# Ranking variants of a minibinder against RimM

The target is ribosome maturation factor RimM from Coxiellaceae.

Target sequence: MKPNDKVIIGRLARPYGLRGWIKVVSFTHPIDNLLNHPTWQIQHNNEWQPLKLQAGKLHEPFLVVKLENIDDPETAKHYTNDLIAIERRALGALKEGDYYWTDLIGLAVVNTHGIELGTVDSLIETGSNDVLVVRSKERERLIPYTSYTIQSIDLEKKIIVVEWDADF

Starting binder sequence: GPTVEEVMREVRRLLKEKEGEITPDSVLTVEDENGKEYRFKLANYYDLGERTFLEIVKAAVLRMKLEGARDFKVRI

Computed backbone of the complex, before any changes:
């Protein structure tokens, strides 16, 4: 297994209820995107183990899921804080505007005038739009991920083109 | 020091107070006690809408707080 073969999409949290459901912290946009993947890789005891997703739902403000063979809270408790991943090749086509944060981190950001603005260092969730933290050696820029601002994303060339003034 | 929400309340207050004076070339500045600042072109307020603009400013303030900023000056 090679580096970057897994994409982290969330984290298992505390048990929910009495029948083995578990709360989930999602790292996807939209937050329920991870429910579209029928098999999850769970990092349990420092090893990745596949578990099938049997059911899941948005129970605001969190997601809850039912995983195979986890049928009571004592069993569910052993999975608290385990990371959730999927195989990178299992990433299907996403709807326009959907993305995984890990796919955007590390991409070069260039504006429509060809000026390099930096590299995506991280994202910040603000309620409506995620904000790209774009870092260069000289400064940091905060660029909103919106259809107006994002002109194109090329994951193979690792470039994002934005409509953004280099002075801001 | 002020909370993120207190800073954002001041940002919203300034935008309303200066409403008749703001042009697309106007700049909102948020500065911490060490002189680090983020500048926000108000053309973005008009182009992206108030909600998106305020989200960017809030992201900056959150990031400044996470880096240890304890006091803020907001000006247009």
């Amino acid at each position: 297994m090679k580096p970057n073969d897994k994409v982290i999409i969330g984290r298992l949290a505390r048990p929910y209820g009495l029948r083995g459901w578990i709360k989930v912290v999602s790292f996807t946009h939209p937050i329920d995107n991870l429910l579209n993947h029928p098999t999850w890789q769970i990092q349990h005891n420092n090893e990745w183990q596949p578990l099938k997703l049997q059911a899941g739902k948005l129970h605001e403000p969190f997601l809850v899921v039912k995983l195979e063979n986890i049928d009571d809270p004592e069993t569910a408790k052993h999975y608290t804080n385990d990371l959730i991943a999927i195989e990178r090749r299992a990433l299907g086509a996403l709807k326009e505007g959907d993305y995984y944060w890990t796919d955007l981190i590390g991409l070069a950001v260039v504006n429509t005038h060809g000026i390099e603005l930096g590299t995506v260092d991280s994202l910040i969730e603000t309620g409506s739009n995620d904000v790209l933290v774009v870092r260069s050696k000289e400064r940091e820029r905060l660029i909103p991920y919106t259809s107006y601002t994002i002109q194109s994303i090329d994951l193979e060339k690792k470039i994002i083109v934005v409509e953004w003034d280099a002075d801001f | 020091g002020p909370t993120v929400e207190e800073v954002m309340r001041e940002v919203r207050r300034l935008l309303k107070e200066k409403e008749g004076e703001i042009t697309p070339d106007s700049v909102l500045t948020v500065e911490d006690e060490n002189g680090k600042e983020y500048r926000f072109k108000l053309a973005n307020y008009y182009d992206l809408g108030e909600r998106t603009f305020l989200e960017i400013v809030k992201a900056a303030v959150l990031r400044m707080k996470l880096e240890g900023a304890r006091d803020f000056k907001v000006r247009i």

All structures and effects on binding described here are computed predictions, not measurements.

## 1. D47K+E55T

In the D47K+E55T mutant, predicted binding to the target is greatly enhanced over the starting design. Asp47, in the binder's second helix, rests against target Tyr148. Lys47 instead forms a salt bridge with target Asp165 and lies against Phe168, so the charge reversal probably suits this acidic stretch of RimM. In the third helix, Thr55 keeps both interactions of Glu55: contact with target Thr126 and a hydrogen bond to Ser128.

Binder Ile56 and Lys58 also gain contacts with target Trp164 and Thr126, respectively, while binder Lys41 loses touch with Phe168. Neither mutation can take the credit alone. Both carry forward in the reference, the best design so far.

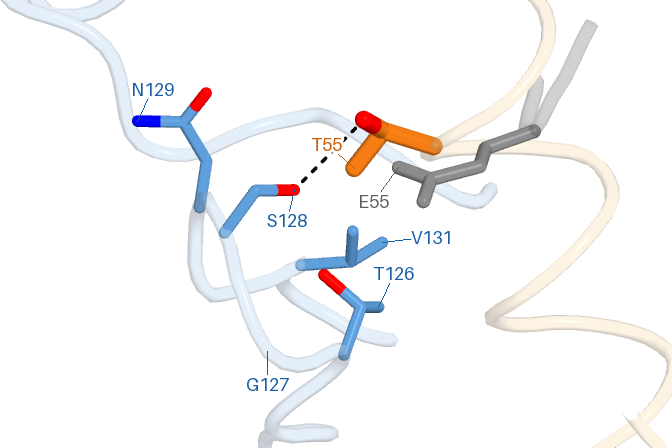
The E55T site, with the old side chain in gray, the new one in orange, and target residues including Thr126, Ser128 and Asn129 in blue. The close-ups each come from a single predicted structure, whose polar contacts are dashed; the description keeps to bonds found in a majority of the models.

## 2. R63K

The R63K variant's predicted affinity for the target is higher than that of the reference. In the third helix, both arginine and lysine lie against target Ile124 and Val133, form a salt bridge with Glu140 and sit near the like charge of Arg135. Lysine's smaller charged group may fit this mixed environment more easily, but the unchanged contacts do not explain the gain. Lys63 joins the reference.

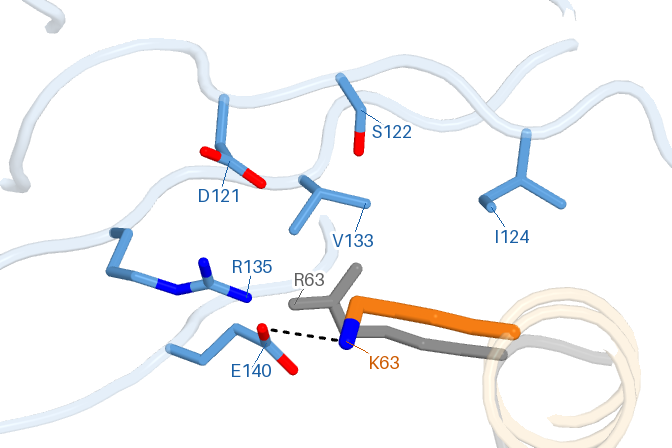
The R63K site with target Ile124, Val133, Arg135 and Glu140.

## 3. N44I+L66F

The computed outcome of N44I+L66F is a large improvement in target engagement. In the second helix, Asn44 contacts target Phe168, whereas Ile44 reaches both Phe168 and Trp164, giving these aromatic rings a nonpolar partner. In the third helix, Leu66 has no lasting contact with RimM. Phe66 settles against target Ala13, Lys23, Val24, Val25 and Phe62, with a backbone hydrogen bond to Lys23.

Both mutations plausibly bury more hydrophobic surface, though their shares of the gain cannot be separated. Both enter the reference.

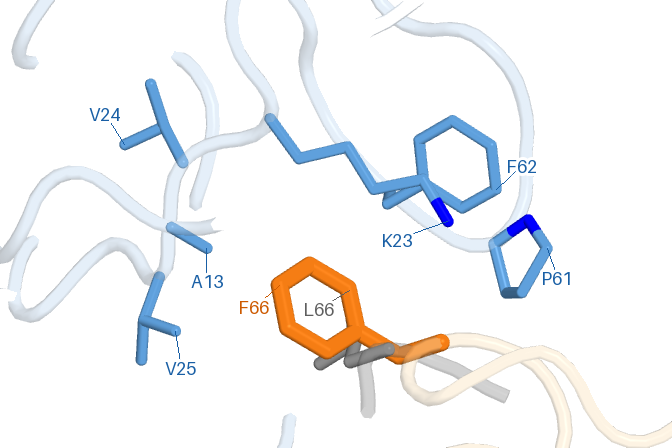
The L66F site with target Ala13, Lys23, Val24, Val25 and Phe62.

## 4. A59G+F66Y

If you make A59G+F66Y in the reference, predicted binding drops sharply. Binder Ala59, in the third helix, sits against target Ile124 and Val131, while Phe66 covers the patch around target Val24. The variant cannot be placed reliably on RimM, so its contacts are unknown.

Glycine removes a methyl group and tends to destabilize helices, and tyrosine brings a hydroxyl to a largely nonpolar site. Either could contribute, and neither is kept.

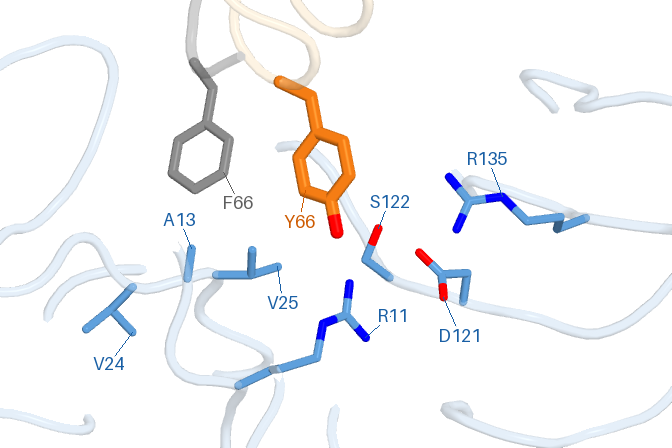
The F66Y site, with the variant overlaid on the reference pose, beside target Arg11, Ala13, Val24 and Val25.

## 5. L48Q+F66R

In the L48Q+F66R mutant, modelled binding is greatly diminished. Leu48, in the binder's second helix, nestles against target Tyr148 and Trp164, and Phe66 meets the Val24 patch. The mutations make one hydrophobic side chain polar and the other charged, and no dependable binding arrangement emerges. Glutamine may be a poor partner for the aromatic rings because burying its amide is costly, but this pair does not isolate that effect. The reference stands.

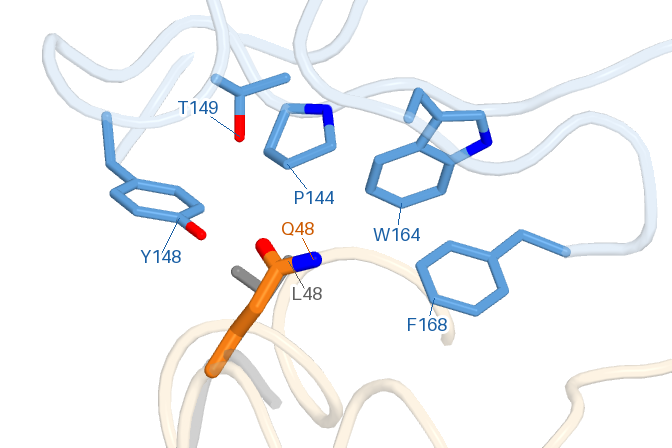
The L48Q site, with the variant overlaid on the reference pose, beside target Pro144, Tyr148 and Trp164.

## 6. K47H+K63N

Compared with the reference, the K47H+K63N variant has a far lower predicted affinity. Binder Lys47 pairs with target Glu163 and Asp165 in the reference, and binder Lys63 with target Glu140. Histidine is mostly neutral, and asparagine is short and uncharged, so neither is well suited to maintaining these salt bridges. Losing both charges may explain the result, although the variant's position on RimM is too uncertain to check. Both lysines stay.

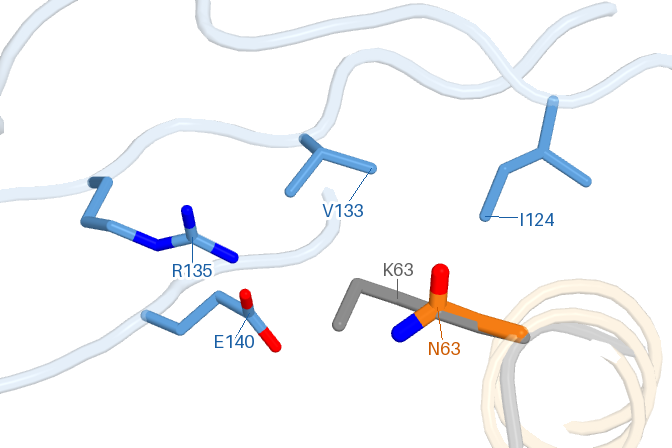
The K63N site, with the variant overlaid on the reference pose, beside target Ile124, Val133, Arg135 and Glu140.

## 7. I44D+R51Y

The predicted result of I44D+R51Y is a large loss of target engagement. Asp44 keeps isoleucine's contact with target Phe168 but loses Trp164. In the third helix, Arg51 only grazes target Ser128, whereas Tyr51 forms a hydrogen bond to Asn129.

Elsewhere, binder Tyr38 and Phe40 lose contact with target Leu142, and binder Lys41 loses its salt bridge to Asp167, although binder Leu48 gains Phe168. A carboxylate beside the target's aromatic, acidic tail is a plausible cause, but Tyr51 may share the blame. Neither mutation is retained.

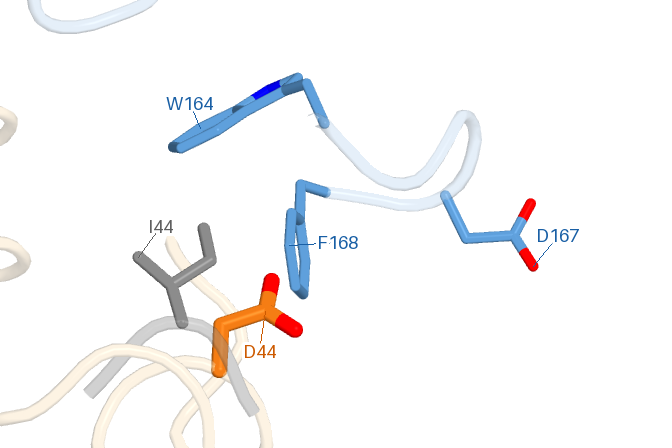
The I44D site with target Trp164, Asp167 and Phe168.

## 8. L62Y

If you introduce L62Y, computed binding goes down. Leu62, in the binder's third helix, lies against target Ile124 and Thr126. Tyrosine keeps both and also reaches Pro61, so lost contacts do not account for the decline. Its rigid ring may fit this spot less comfortably than an aliphatic chain. Touching more of the target is not necessarily a gain, and the reference keeps Leu62.

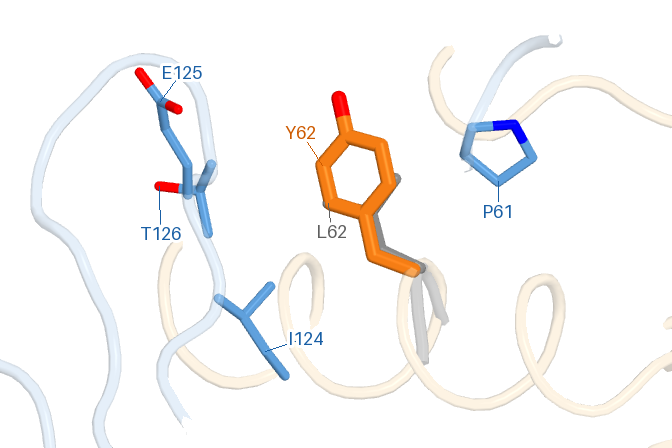
The L62Y site with target Pro61, Ile124, Glu125 and Thr126.

## 9. K47F+F66R

In the K47F+F66R mutant, predicted binding is roughly preserved. Phe47 makes no consistent target contact, giving up lysine's salt bridges and its contacts with Tyr148 and Phe168. Arg66 leaves the Val24 patch and merely brushes target Leu123 and Ile124. Binder Lys63 also loses its close packing with target Glu140.

The contacts do not explain why these losses are tolerated. They caution against calling Lys47 or Phe66 indispensable, and suggest that L48Q matters in variant 5, which shares F66R. The reference is unchanged.

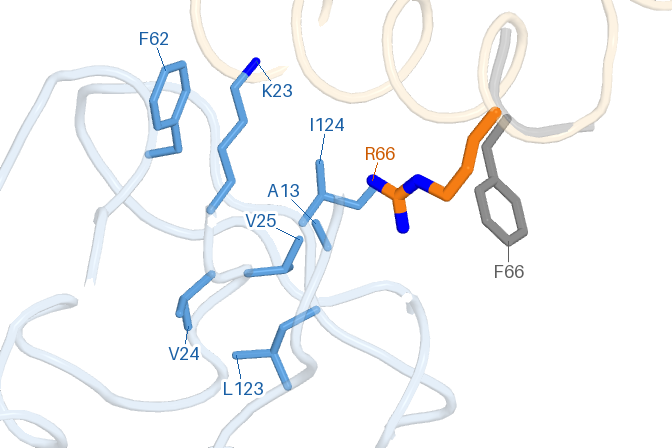
The F66R site with target Ala13, Val24, Phe62, Leu123 and Ile124.

## 10. A59L

The A59L variant's expected affinity is far lower than that of the reference. Binder Ala59 fits against target Ile124 and Val131, and with leucine in its place no trustworthy complex is predicted. Because leucine is both nonpolar and comfortable in helices, size is the likely problem: the helix seems to approach RimM too closely to accommodate it. Together with the glycine in variant 4, this suggests a space suited to a methyl group. Ala59 stays.

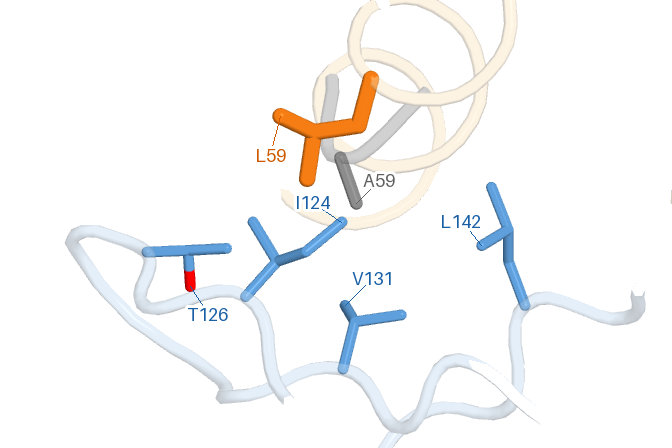
The A59L site, with the variant overlaid on the reference pose, beside target Ile124, Thr126, Val131 and Leu142.

## 11. K47L+L62H

For K47L+L62H, the modelled outcome is a large loss of engagement. Leu47 retains contact with target Phe168 but gives up Tyr148 and the salt bridges to Glu163 and Asp165. Where Leu62 sits firmly against target Ile124 and Thr126, His62 only skims that segment. Binder Lys63 also stops packing against target Glu140. Lost charge pairing and poorer nonpolar contact may both contribute, and the variant is set aside.

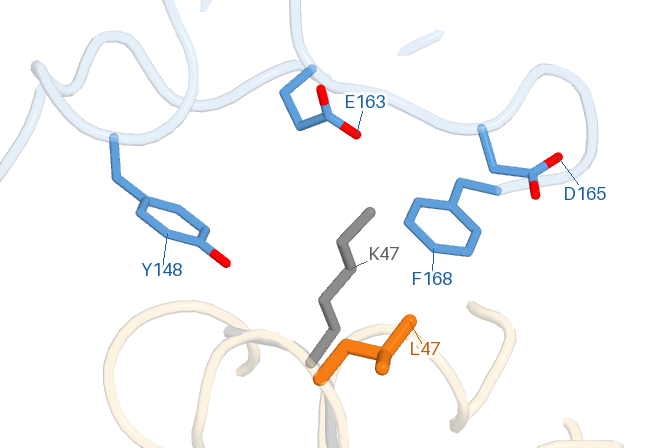
The K47L site with target Tyr148, Glu163, Asp165 and Phe168.

## 12. K47D+R51M

If you make K47D+R51M, binding is predicted to fall. Returning binder position 47 to aspartate removes the salt bridges and leaves only a glancing contact with target Phe168. Met51 has no stable partner, where Arg51 lightly touches target Ser128. Repulsion from target Glu163 and Asp165 is a reasonable explanation that agrees with variant 1, although neither comparison isolates position 47. The reference remains as it is.

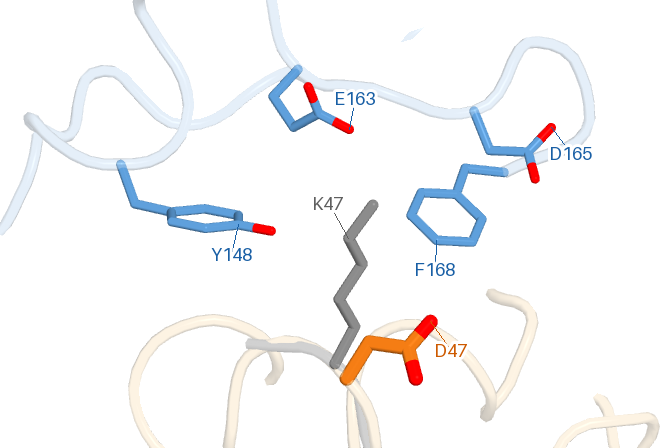
The K47D site with target Tyr148, Glu163, Asp165 and Phe168.

## 13. I44M+L62M

In the I44M+L62M mutant, computed binding is essentially preserved. Met44 holds on to target Phe168 but not Trp164, and Met62 keeps leucine's contacts with target Ile124 and Thr126. Both sites seem to accept a flexible, nonpolar substitute. Since Met44 and Asp44 each lose Trp164, that loss alone is unlikely to explain variant 7. With no clear gain, the methionines are not carried forward.

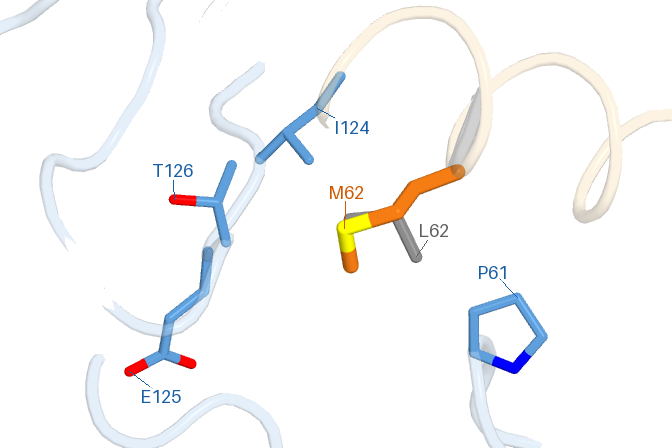
The L62M site with target Pro61, Ile124, Glu125 and Thr126.

## 14. I44D+F66R

The predicted affinity of the I44D+F66R variant is lower than the reference's. Asp44 again contacts target Phe168 without Trp164, and Arg66 trades the Val24 patch for a hydrogen bond to the backbone of target Leu123. Binder Leu48 gains target Phe168 but loses Tyr148, while binder Phe40 and Lys41 lose their links to Leu142 and Asp167, respectively.

Several of these shifts also occur in variant 7, and F66R is tolerated in variant 9, so Asp44 is the likelier cause. Neither mutation is kept.

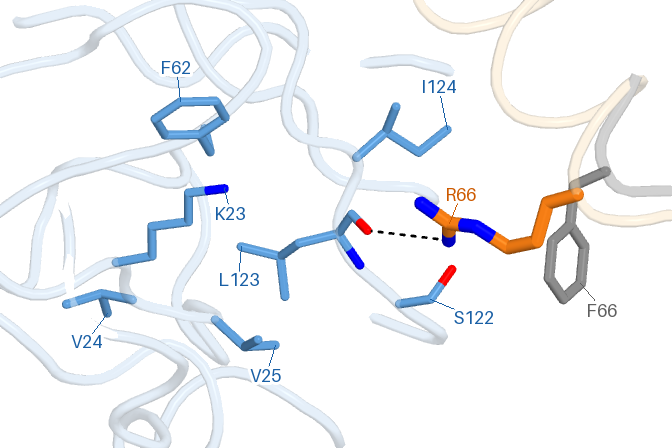
The F66R site with target Lys23, Val24, Phe62, Leu123 and Ile124.

## 15. A60W+F66I

The expected outcome of A60W+F66I is little change in engagement. In the third helix, Ala60 scarcely reaches target Leu142, whereas Trp60 rests against it. Ile66 loses phenylalanine's patch and finds no regular partner. Binder Tyr38 exchanges its hydrogen bond to target Glu140 for bonds to the backbone of Glu140 and Leu142, and binder Lys63 loses its packing with Glu140.

Gains around the tryptophan may offset losses at position 66, or both mutations may matter little. The reference is retained.

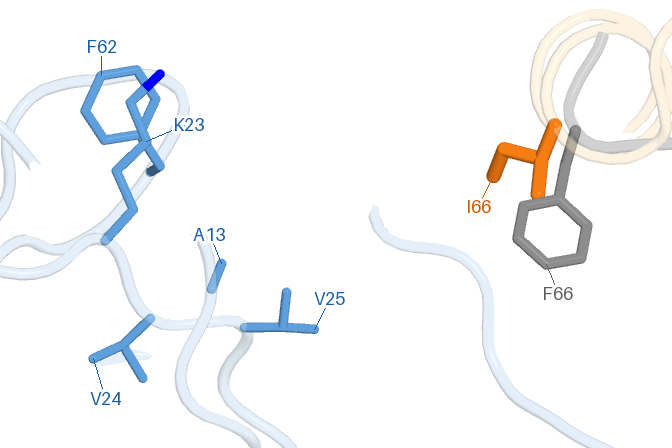
The F66I site with target Ala13, Lys23, Val24, Val25 and Phe62.

## 16. A43T+L62Y

If you make A43T+L62Y, modelled binding falls steeply. Thr43, in the second helix, touches target Phe168 as alanine does, and Tyr62 keeps leucine's contacts with target Ile124 and Thr126. Binder Lys47, however, loses contact with Phe168.

L62Y is already unfavorable alone, and the larger decline here suggests an added cost from threonine, whose branched side chain may strain the helix or crowd the target's tail. Neither mutation is adopted.

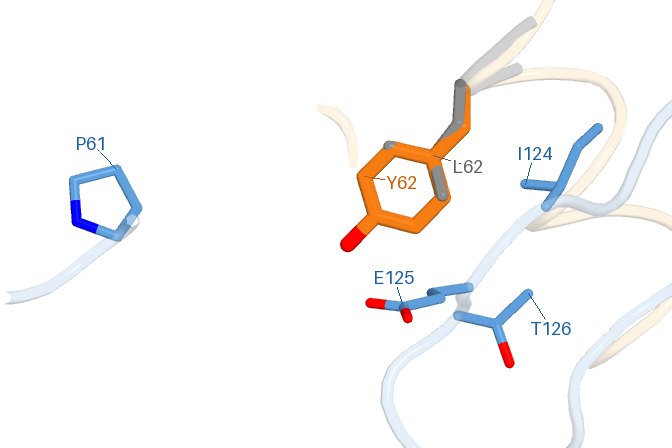
The L62Y site with target Pro61, Ile124, Glu125 and Thr126.

## The best design and what RimM wants from a binder

The best design overall is variant 3, which carries N44I+D47K+E55T+R63K+L66F. It is predicted to bind far better than the starting design, and its interface is modelled with confidence.

Final binder sequence: GPTVEEVMREVRRLLKEKEGEITPDSVLTVEDENGKEYRFKLAIYYKLGERTFLTIVKAAVLKMKFEGARDFKVRI

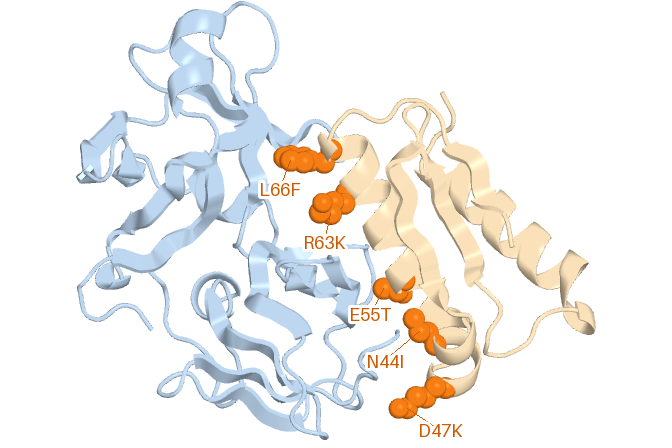
The whole final complex, with the target in pale blue, the binder in pale orange and side chains that differ from the start as orange spheres.

Against target Tyr148, Trp164 and Phe168, the predictions favor nonpolar side chains on the binder's second helix: isoleucine or methionine at 44 and leucine at 48, with alanine at 43. Lysine at 47 complements target Glu163 and Asp165. From the neighboring strand, binder Tyr38 and Phe40 cover target Leu142, and binder Lys41 pairs with Asp167.

Along the third helix, they favor alanine at 59 and leucine or methionine at 62, both facing target Ile124, and lysine over arginine at 63, beside Glu140. Binder Thr55 forms a hydrogen bond to target Ser128, while Thr52, Ile56 and Lys58 supply further contacts whose alternatives are untested. Phenylalanine at 66 covers the target's Val24 patch, though both it and Lys47 can be replaced in some combinations without a predicted loss.

The clearest things to avoid, judging from single mutations, are extra bulk at 59 and tyrosine at 62. Paired mutations also argue, less directly, against aspartate at 44 or 47, glutamine at 48, threonine at 43, glycine at 59, histidine at 62, and removing the positive charges at 47 and 63 together.